Fitting an antibody to a helical face of an RNA polymerase III subunit

How could an antibody grip a surface where small nonpolar patches lay among charged and polar side chains? Covering the patches would release water, but any polar group buried along with them would need a new partner. That was the problem posed by a largely helical site on human DNA-directed RNA polymerase III 39 kDa polypeptide F variant.

The target sequence was: GSSGSSGGQLDLLRSNTGLLYRIKDSQNAGKMKGSDNQEKLVYQIIEDAGNKGIWSRDVRYKSNLPLTEINKILKNLESKKLIKAVKSVSGPSSG

The starting antibody Fv was: VH: QVQLQQSGAELVKPGASVKLSCTPSGFKSKYYWIQWVKQRPEQGLEWIGRIFIKLDITKYDPKFQGKATITADTSSNTAYLQLSSLTSEDTAVYYCASLQVDVGHGSVESYWGQGTTVTVSS VL: DIEMTQSPSSLGVSVGEKVTMSCKSSQNLLDSGDNKNNLAWYQQKPGQSPKLLIYWASTRASGVPDRFTGTGSGTDFTLTISSVKAEDLAVYYCQQFFSSTPTFGAGTKLELK

A model of the two together, with the target as the first chain:
């Protein structure tokens, strides 16, 4: 097994950050009609975060959904133009 | 203190229905699921399903679809488990539970109600 | 549907013994996004509700003594009690929470010889 190069591992962790999401246009909330219940939950969490947005890791923790489902849901909501990623930074939660 | 208070024991006849309640209190987060778990006498734990009370969102194990109906009353912050067409196989202790992940450290806490015994007897 | 298989179904032990028990899943429980195994261990004493012992396969829950150790990754997991005390006599369950339908294993019952 490879011995960990500490410099390389640290740089990867700094670049492997979650995305900050917020509602793209609150007037588009009607596009949630027919969406599955998990998408509605994730949308509500992001909406509650307001203009500050919310990191994808915190969406996962608040929703208590598996990460693979969260990533799928976020992609689906983004493709429907209901949410947008507003920045990507090193570091997990804003808290 | 965080608590999940469950309704009292039920003695019911085959073919009837029963509705059990679970009322969480003391949770700091408004984002949590209430899960229901069945345990027949001297048997293991079976996950039935869960509800996100605030949004009335449910998910079921397919084995319990048609048997179990999970609902909530958001004004009283209470989750319910209704069991229909009761048979002797439904005699069990039914637990409600919530697993919560703290923001920050990612630590996990698990809270369980005291359980409600349902006895189906002829 | 992820099946969870625990073995053995029961173990007879003496106080002070080291014991191990196995939990195997039908699917990989390691989430590649955060490198966490979505596996928990619970202890249930007679007449009581289950109590969380281990989460993320190897992290002890608050207040759980150091003698309880979870190990493993992927599909194969082990709970070890390094020196059994009388208060450890219980049924131990593993649970996957990788999927949206988190299933339990059938349990391993720890009994005195």
């Amino acid at each position: 097994g490879s011995s960990g190069s500490s410099g390389g591992q640290l740089d990867l962790l700094r670049s492997n950050t979650g995305l900050l999401y917020r509602i793209k246009d609150s007037q588009n909330a009607g596009k949630m009609k027919g969406s599955d219940n998990q998408e509605k939950l994730v949308y509500q969490i992001i909406e509650d975060a307001g203009n500050k947005g919310i990191w994808s890791r915190d969406v996962r923790y608040k929703s208590n959904l598996p990460l693979t489902e969260i990533n799928k849901i976020l992609k689906n909501l983004e493709s429907k133009k209901l949410i947008k990623a507003v920045k990507s930074v090193s570091g997990p939660s804003s808290g | 203190q965080v608590q999940l208070q469950q309704s009292g024991a039920e003695l019911v006849k085959p073919g009837a229905s029963v509705k059990l309640s679970c009322t969480p209190s003391g949770f700091k987060s408004k984002y949590y699921w209430i899960q229901w778990v069945k345990q027949r006498p001297e048997q293991g734990l079976e996950w039935i399903g869960r509800i996100f009370i605030k949004l009335d969102i449910t998910k079921y194990d397919p084995k319990f679809q048609g048997k179990a109906t999970i609902t909530a009353d958001t004004s009283s912050n209470t989750a319910y488990l209704q069991l229909s067409s009761l048979t002797s196989e439904d005699t069990a202790v039914y637990y409600c539970a919530s697993l919560q992940v703290d923001v920050g450290h990612g630590s996990v806490e698990s809270y369980w109600g005291q359980g409600t015994t349902v006895t189906v007897s002829s | 549907d992820i099946e969870m298989t625990q073995s053995p179904s029961s173990l007879g032990v003496s106080v002070g013994e080291k014991v191990t028990m196995s939990c195997k899943s039908s699917q990989n429980l390691l989430d590649s996004g955060d490198n966490k195994n979505n596996l928990a261990w619970y202890q249930q004493k007679p007449g009581q509700s289950p109590k969380l012992l281990i989460y993320w396969a190897s992290t002890r829950a608050s207040g759980v003594p150091d003698r309880f150790t979870g190990t493993g990754s992927g599909t194969d997991f082990t709970l070890t009690i390094s020196s059994v005390k009388a208060e450890d006599l219980a049924v131990y369950y593993c649970q996957q929470f990788f999927s949206s339908t988190p299933t339990f294993g059938a349990g391993t019952k720890l009994e005195l010889k």

All structures and binding effects here came from computation, with nothing measured. Antibody residues are marked heavy or light, the others belong to the target, and numbering is sequential along each chain.

At the start, the heavy chain covered L41, I45 and Y61, while the light chain reached R60 and L67. Each design was built on the best so far, the incumbent, and compared with it.

The first design, heavy V101W, replaced a CDR-H3 valine that rested on Y61. The predicted effect was negative. No reliable pose emerged, so it is only a guess that tryptophan was too bulky.

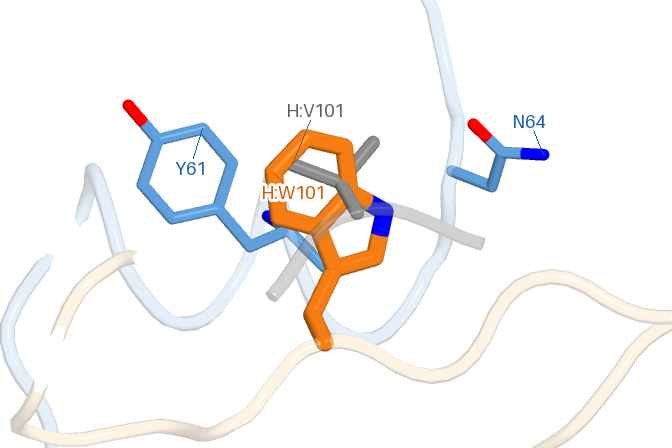
Heavy V101W is shown with target Y61 and N64, the old side chain in gray, the new in orange and the target residues in blue. Throughout, dashed lines are the polar contacts of just the one model drawn; the description keeps to bonds found in a majority of the models.

Heavy L55F changed a CDR-H2 leucine lying against L41 and Q44. Its predicted effect was positive, and this design became the incumbent. Phenylalanine kept those contacts, added K40 and made a backbone hydrogen bond to N37. The pose shifted: heavy R50 gained a hydrogen bond to the N64 backbone, while the losses included heavy K54's salt bridge to D48. The ring's broader coverage of the helix probably outweighed them.

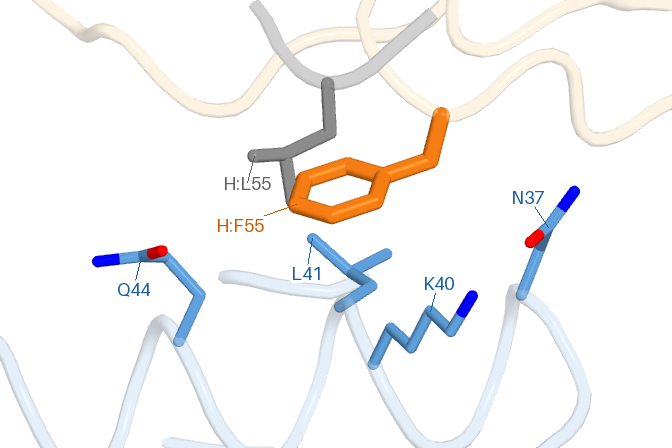
Heavy L55F is shown with target N37, K40, L41 and Q44.

Next came heavy R50L, light D31S and light S100K. The CDR-H2 arginine held the N64 backbone, the CDR-L1 aspartate now paired with R60, and the CDR-L3 serine grazed P66. Together they had a strongly negative predicted effect. Leucine packed on N64 and lysine reached P66 and E69, but the new serine only brushed R60, and the shifted pose cost heavy Y31 its contacts. A new salt bridge to E69 apparently could not compensate.

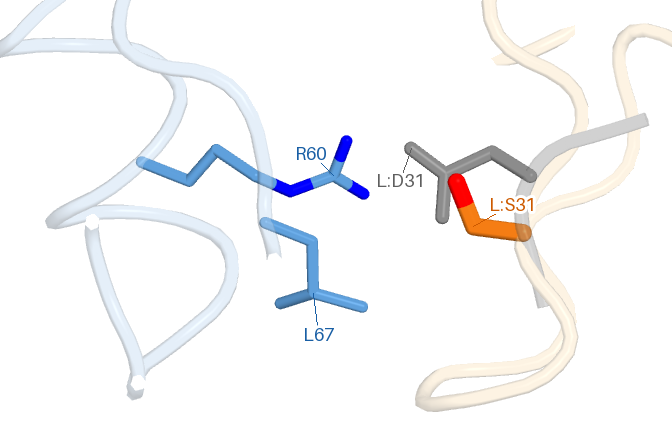
Light D31S is shown with target R60 and L67.

Heavy R50T replaced the same arginine, alongside light W56V at a CDR-L2 tryptophan that skimmed Y61. The predicted effect was strongly negative, with no dependable pose. Threonine was probably too short to reach N64, though either edit could have been responsible.

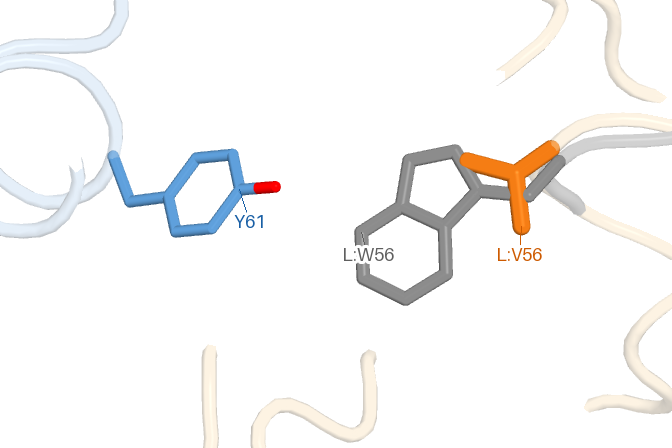
Light W56V is laid onto the earlier design's pose, beside target Y61.

Heavy G104E put an acid at a CDR-H3 glycine with no lasting target contact. The predicted effect was neutral, and the incumbent stayed. Glutamate found no steady partner either.

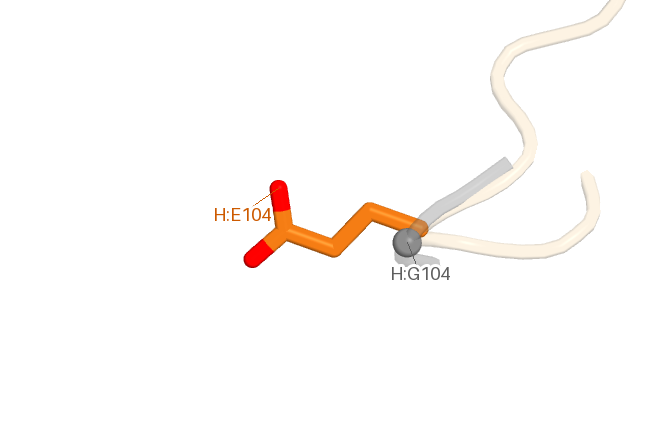
Heavy G104E is shown with no target residue close enough to draw.

Another design paired heavy G104E with light G33D, at a CDR-L1 glycine that brushed R60 and L67. The predicted effect came out positive, and both edits were carried forward. Aspartate formed salt bridges with R57 and R60, made a backbone hydrogen bond to R57 and packed on L67. Since the heavy edit alone had made no difference, the gain likely came from placing a carboxylate beside these arginines.

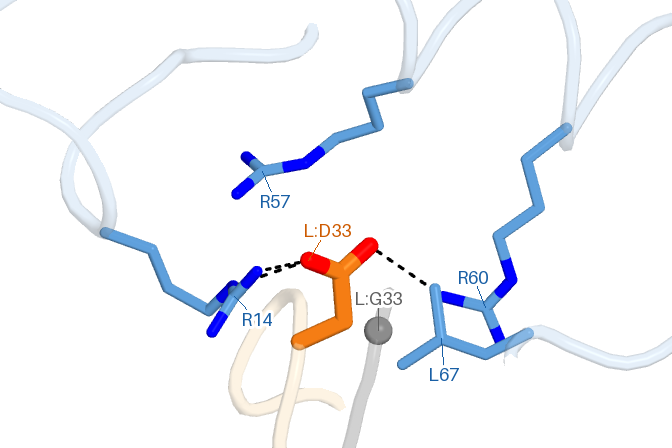
Light G33D is shown with target R14, R57, R60 and L67.

In CDR-H1, heavy W33Y exchanged a tryptophan that hydrogen-bonded to the S63 backbone and lay on N64 and L65. This had a negative predicted effect. Tyrosine kept only the N64 packing, and light D33 lost hold of R57. A phenol seemingly could not match the indole's breadth and donor geometry.

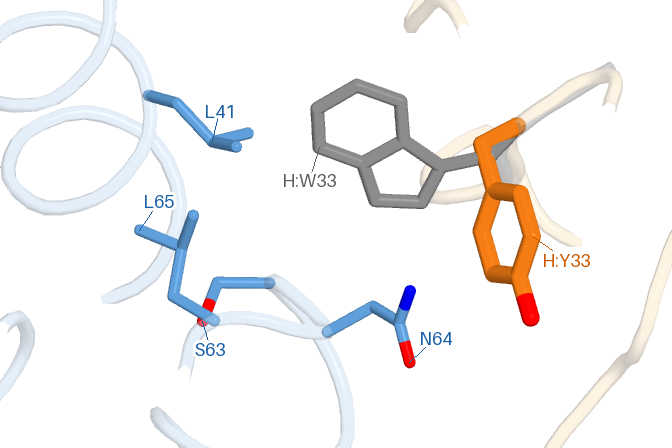
Heavy W33Y is shown with target L41, S63, N64 and L65.

Nearby, heavy Y31R replaced a tyrosine that packed against I45, D48 and K62 and hydrogen-bonded to D48. The predicted effect was strongly negative, and the complex could not be placed with confidence. Arginine might have paired with D48, but presumably replaced the ring poorly and brought positive charge near K62.

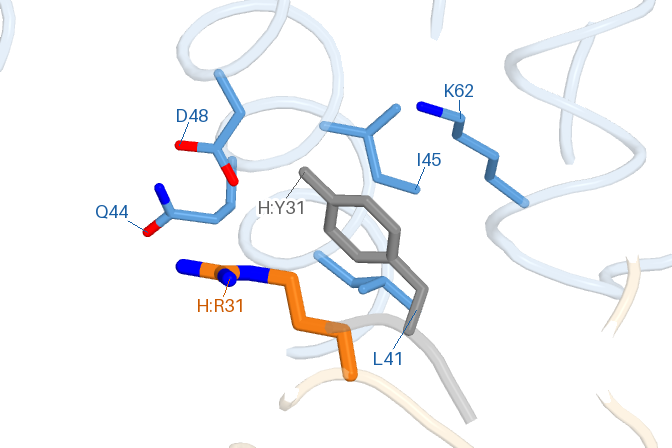
Heavy Y31R is laid onto the earlier design's pose, near target I45, D48 and K62.

Heavy R50S changed only the arginine that held the N64 backbone. A large negative predicted effect followed. Serine made no steady contact, the pose shifted, and heavy W33 lost L65 while light D33 lost R57. This isolated edit suggested that the long arginine helped position the whole interface, consistent with the earlier leucine and threonine designs.

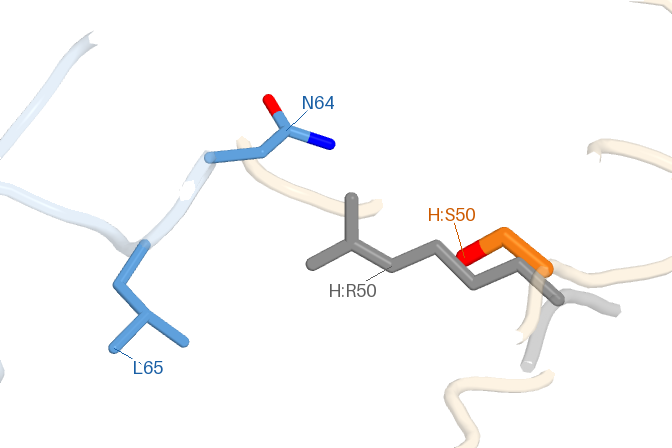
Heavy R50S is shown with target N64 and L65.

Light D31L and light D34H removed CDR-L1 acids, the former paired with R60, the latter touching R57 and hydrogen-bonding to Y61. Their joint predicted effect was strongly negative. The antibody adopted a different pose, with histidine on L12 and leucine scarcely reaching T68. Losing both charges may have released the loop from the arginine patch.

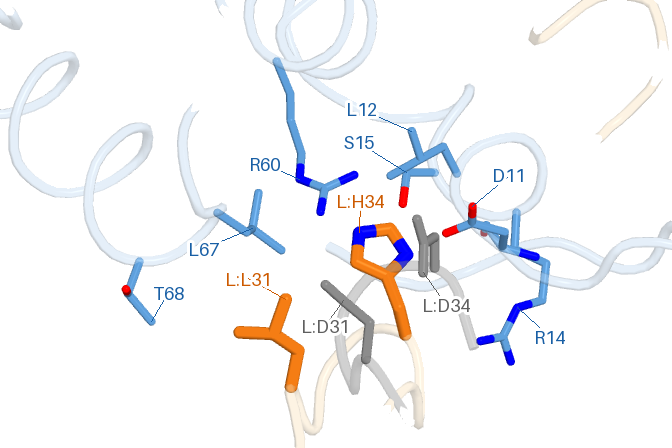
Light D31L and light D34H are shown with target residues including L12, R60, L67 and T68.

Heavy K30P replaced a CDR-H1 lysine salt-bridged to D48. The predicted effect was negligible, so the incumbent remained. Proline made no lasting contact, suggesting that the bridge had been worth little, as is common for ion pairs exposed to water.

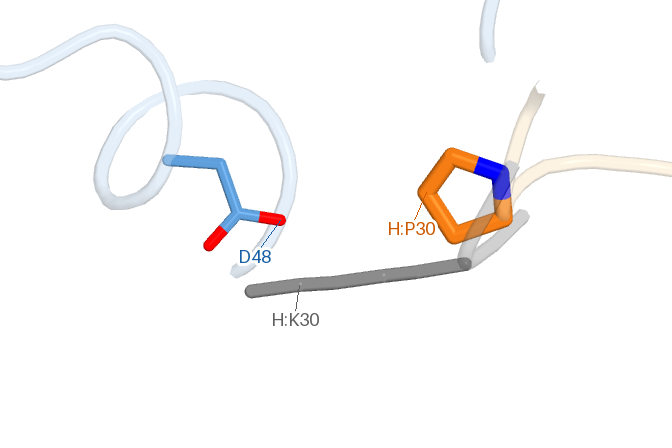
Heavy K30P is shown with target D48.

Heavy F55L and light D33G restored the starting residues where phenylalanine covered K40, L41 and Q44 and aspartate engaged R57 and R60. The predicted effect was strongly negative, and no trustworthy pose was found. This supported the value of the earlier edits without separating their shares.

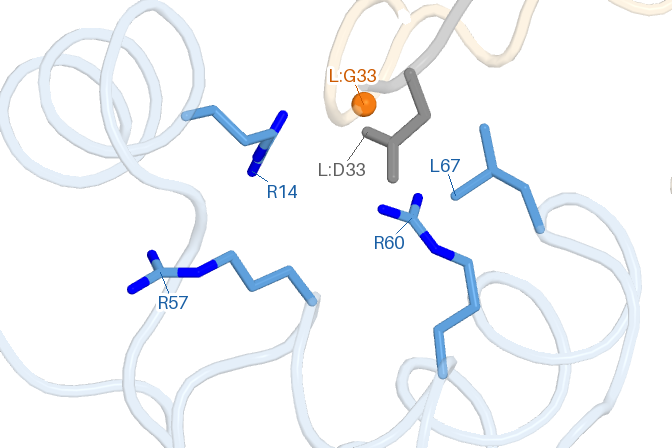
Light D33G is shown with target R14, R57, R60 and L67.

Heavy Y31E revisited the tyrosine on I45, D48 and K62, together with heavy D56N at a CDR-H2 aspartate grazing N37. The design had a strongly negative predicted effect and no settled pose. Glutamate could have repelled D48, but loss of the ring would explain both this and the arginine result. The part played by heavy D56N remained unknown.

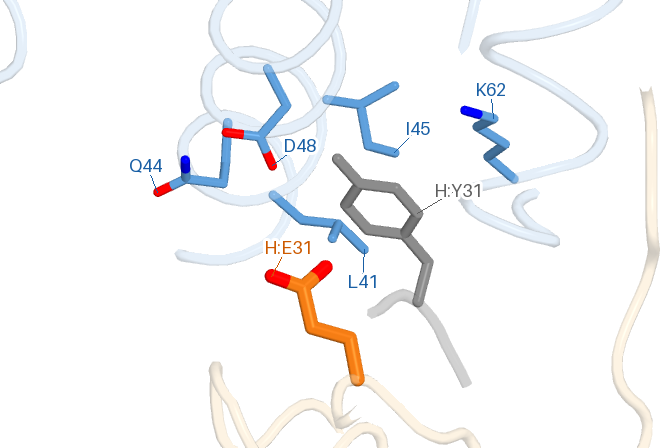
Heavy Y31E is laid onto the earlier design's pose, near target I45, D48 and K62.

Heavy I57V shortened a CDR-H2 isoleucine resting on N37, Q38 and L41, while heavy G106S changed a CDR-H3 glycine without a steady partner. The predicted effect was large and negative. Valine retained only N37, serine found no partner, and light D33 lost its bridge to R57. Reduced packing on the helix was a plausible cause, though serine might also have restricted its loop.

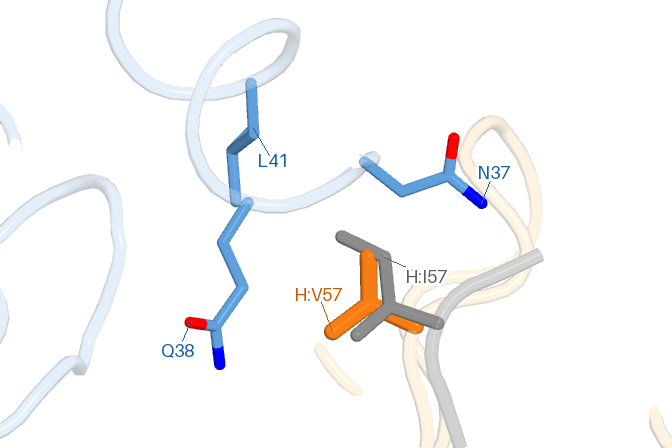
Heavy I57V is shown with target N37, Q38 and L41.

Heavy G106N changed that same glycine, and light D34S replaced the aspartate touching R57 and Y61. The predicted effect was roughly neutral, and neither edit was kept. Asparagine made no steady contact, serine just brushed N16 and Y61, and light D33 let go of R57. Losing R57 alone therefore seemed insufficient to explain the earlier setbacks.

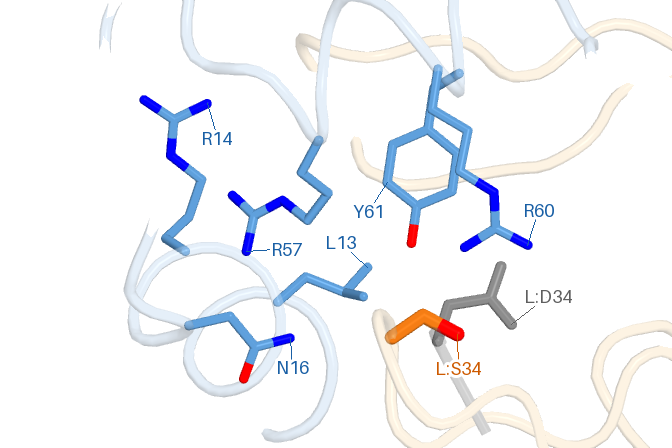
Light D34S is shown with target residues including N16, R57, R60 and Y61.

Heavy H105T and heavy G106L in CDR-H3 came with light P102F in CDR-L3, all at positions lacking steady target contact. The predicted effect was positive, and all three entered the incumbent. Leucine packed against Y61, phenylalanine grazed N64, and threonine had no steady partner. Elsewhere, heavy K59 hydrogen-bonded to Q38, heavy L99 regained a backbone hydrogen bond to N64, and light D34 paired with R60. Covering more of Y61 plausibly helped, but no edit was tested alone.

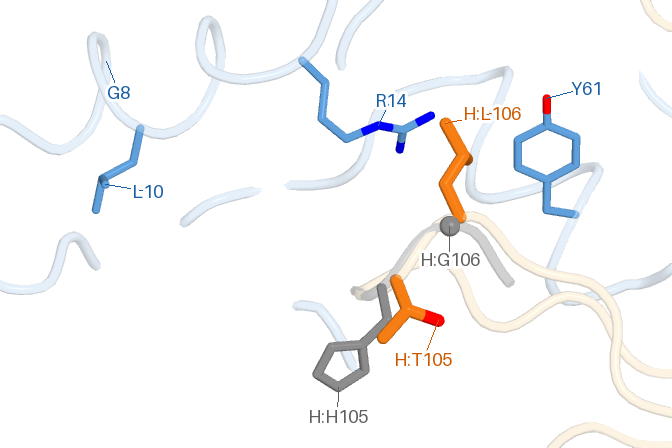
Heavy G106L and heavy H105T are shown with target G8, L10, R14 and Y61.

That design was the overall best, carrying heavy L55F, G104E, H105T and G106L with light G33D and P102F. Relative to the start, the predicted effect was strongly positive, although confidence in the modelled interface was moderate.

Its sequence was: VH: QVQLQQSGAELVKPGASVKLSCTPSGFKSKYYWIQWVKQRPEQGLEWIGRIFIKFDITKYDPKFQGKATITADTSSNTAYLQLSSLTSEDTAVYYCASLQVDVETLSVESYWGQGTTVTVSS VL: DIEMTQSPSSLGVSVGEKVTMSCKSSQNLLDSDDNKNNLAWYQQKPGQSPKLLIYWASTRASGVPDRFTGTGSGTDFTLTISSVKAEDLAVYYCQQFFSSTFTFGAGTKLELK

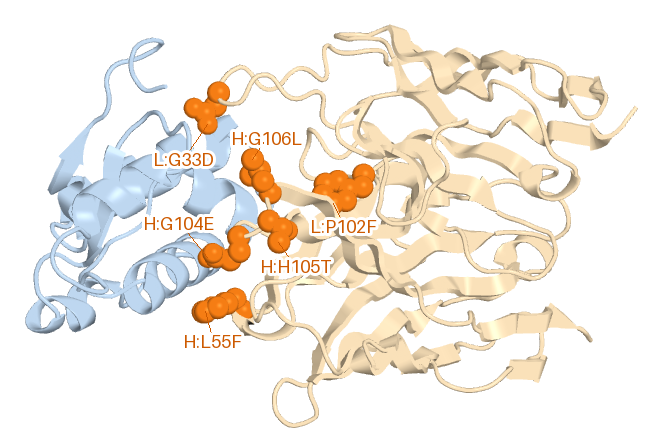
The final complex is shown with the target in pale blue, the antibody in pale orange and side chains that differ from the start as orange spheres.

So what did this target want? The predictions favored aromatic side chains able to hydrogen-bond, with heavy Y31 against I45, D48 and K62 and heavy W33 at S63 and L65, plus a long donor, heavy R50, reaching the N64 backbone. They favored generous nonpolar cover from heavy F55 and heavy I57 around L41 and, less certainly, heavy L106 joining heavy V101 on Y61. On the light chain they favored acids facing R57 and R60, particularly light D33 and probably light D31.

Heavy K30 and light D34 appeared more forgiving. The changes to avoid, by these predictions, were a charge at heavy 31, a smaller ring at heavy 33, a shorter side chain at heavy 50 or probably heavy 57, tryptophan at heavy 101, and stripping several acids from CDR-L1 at once.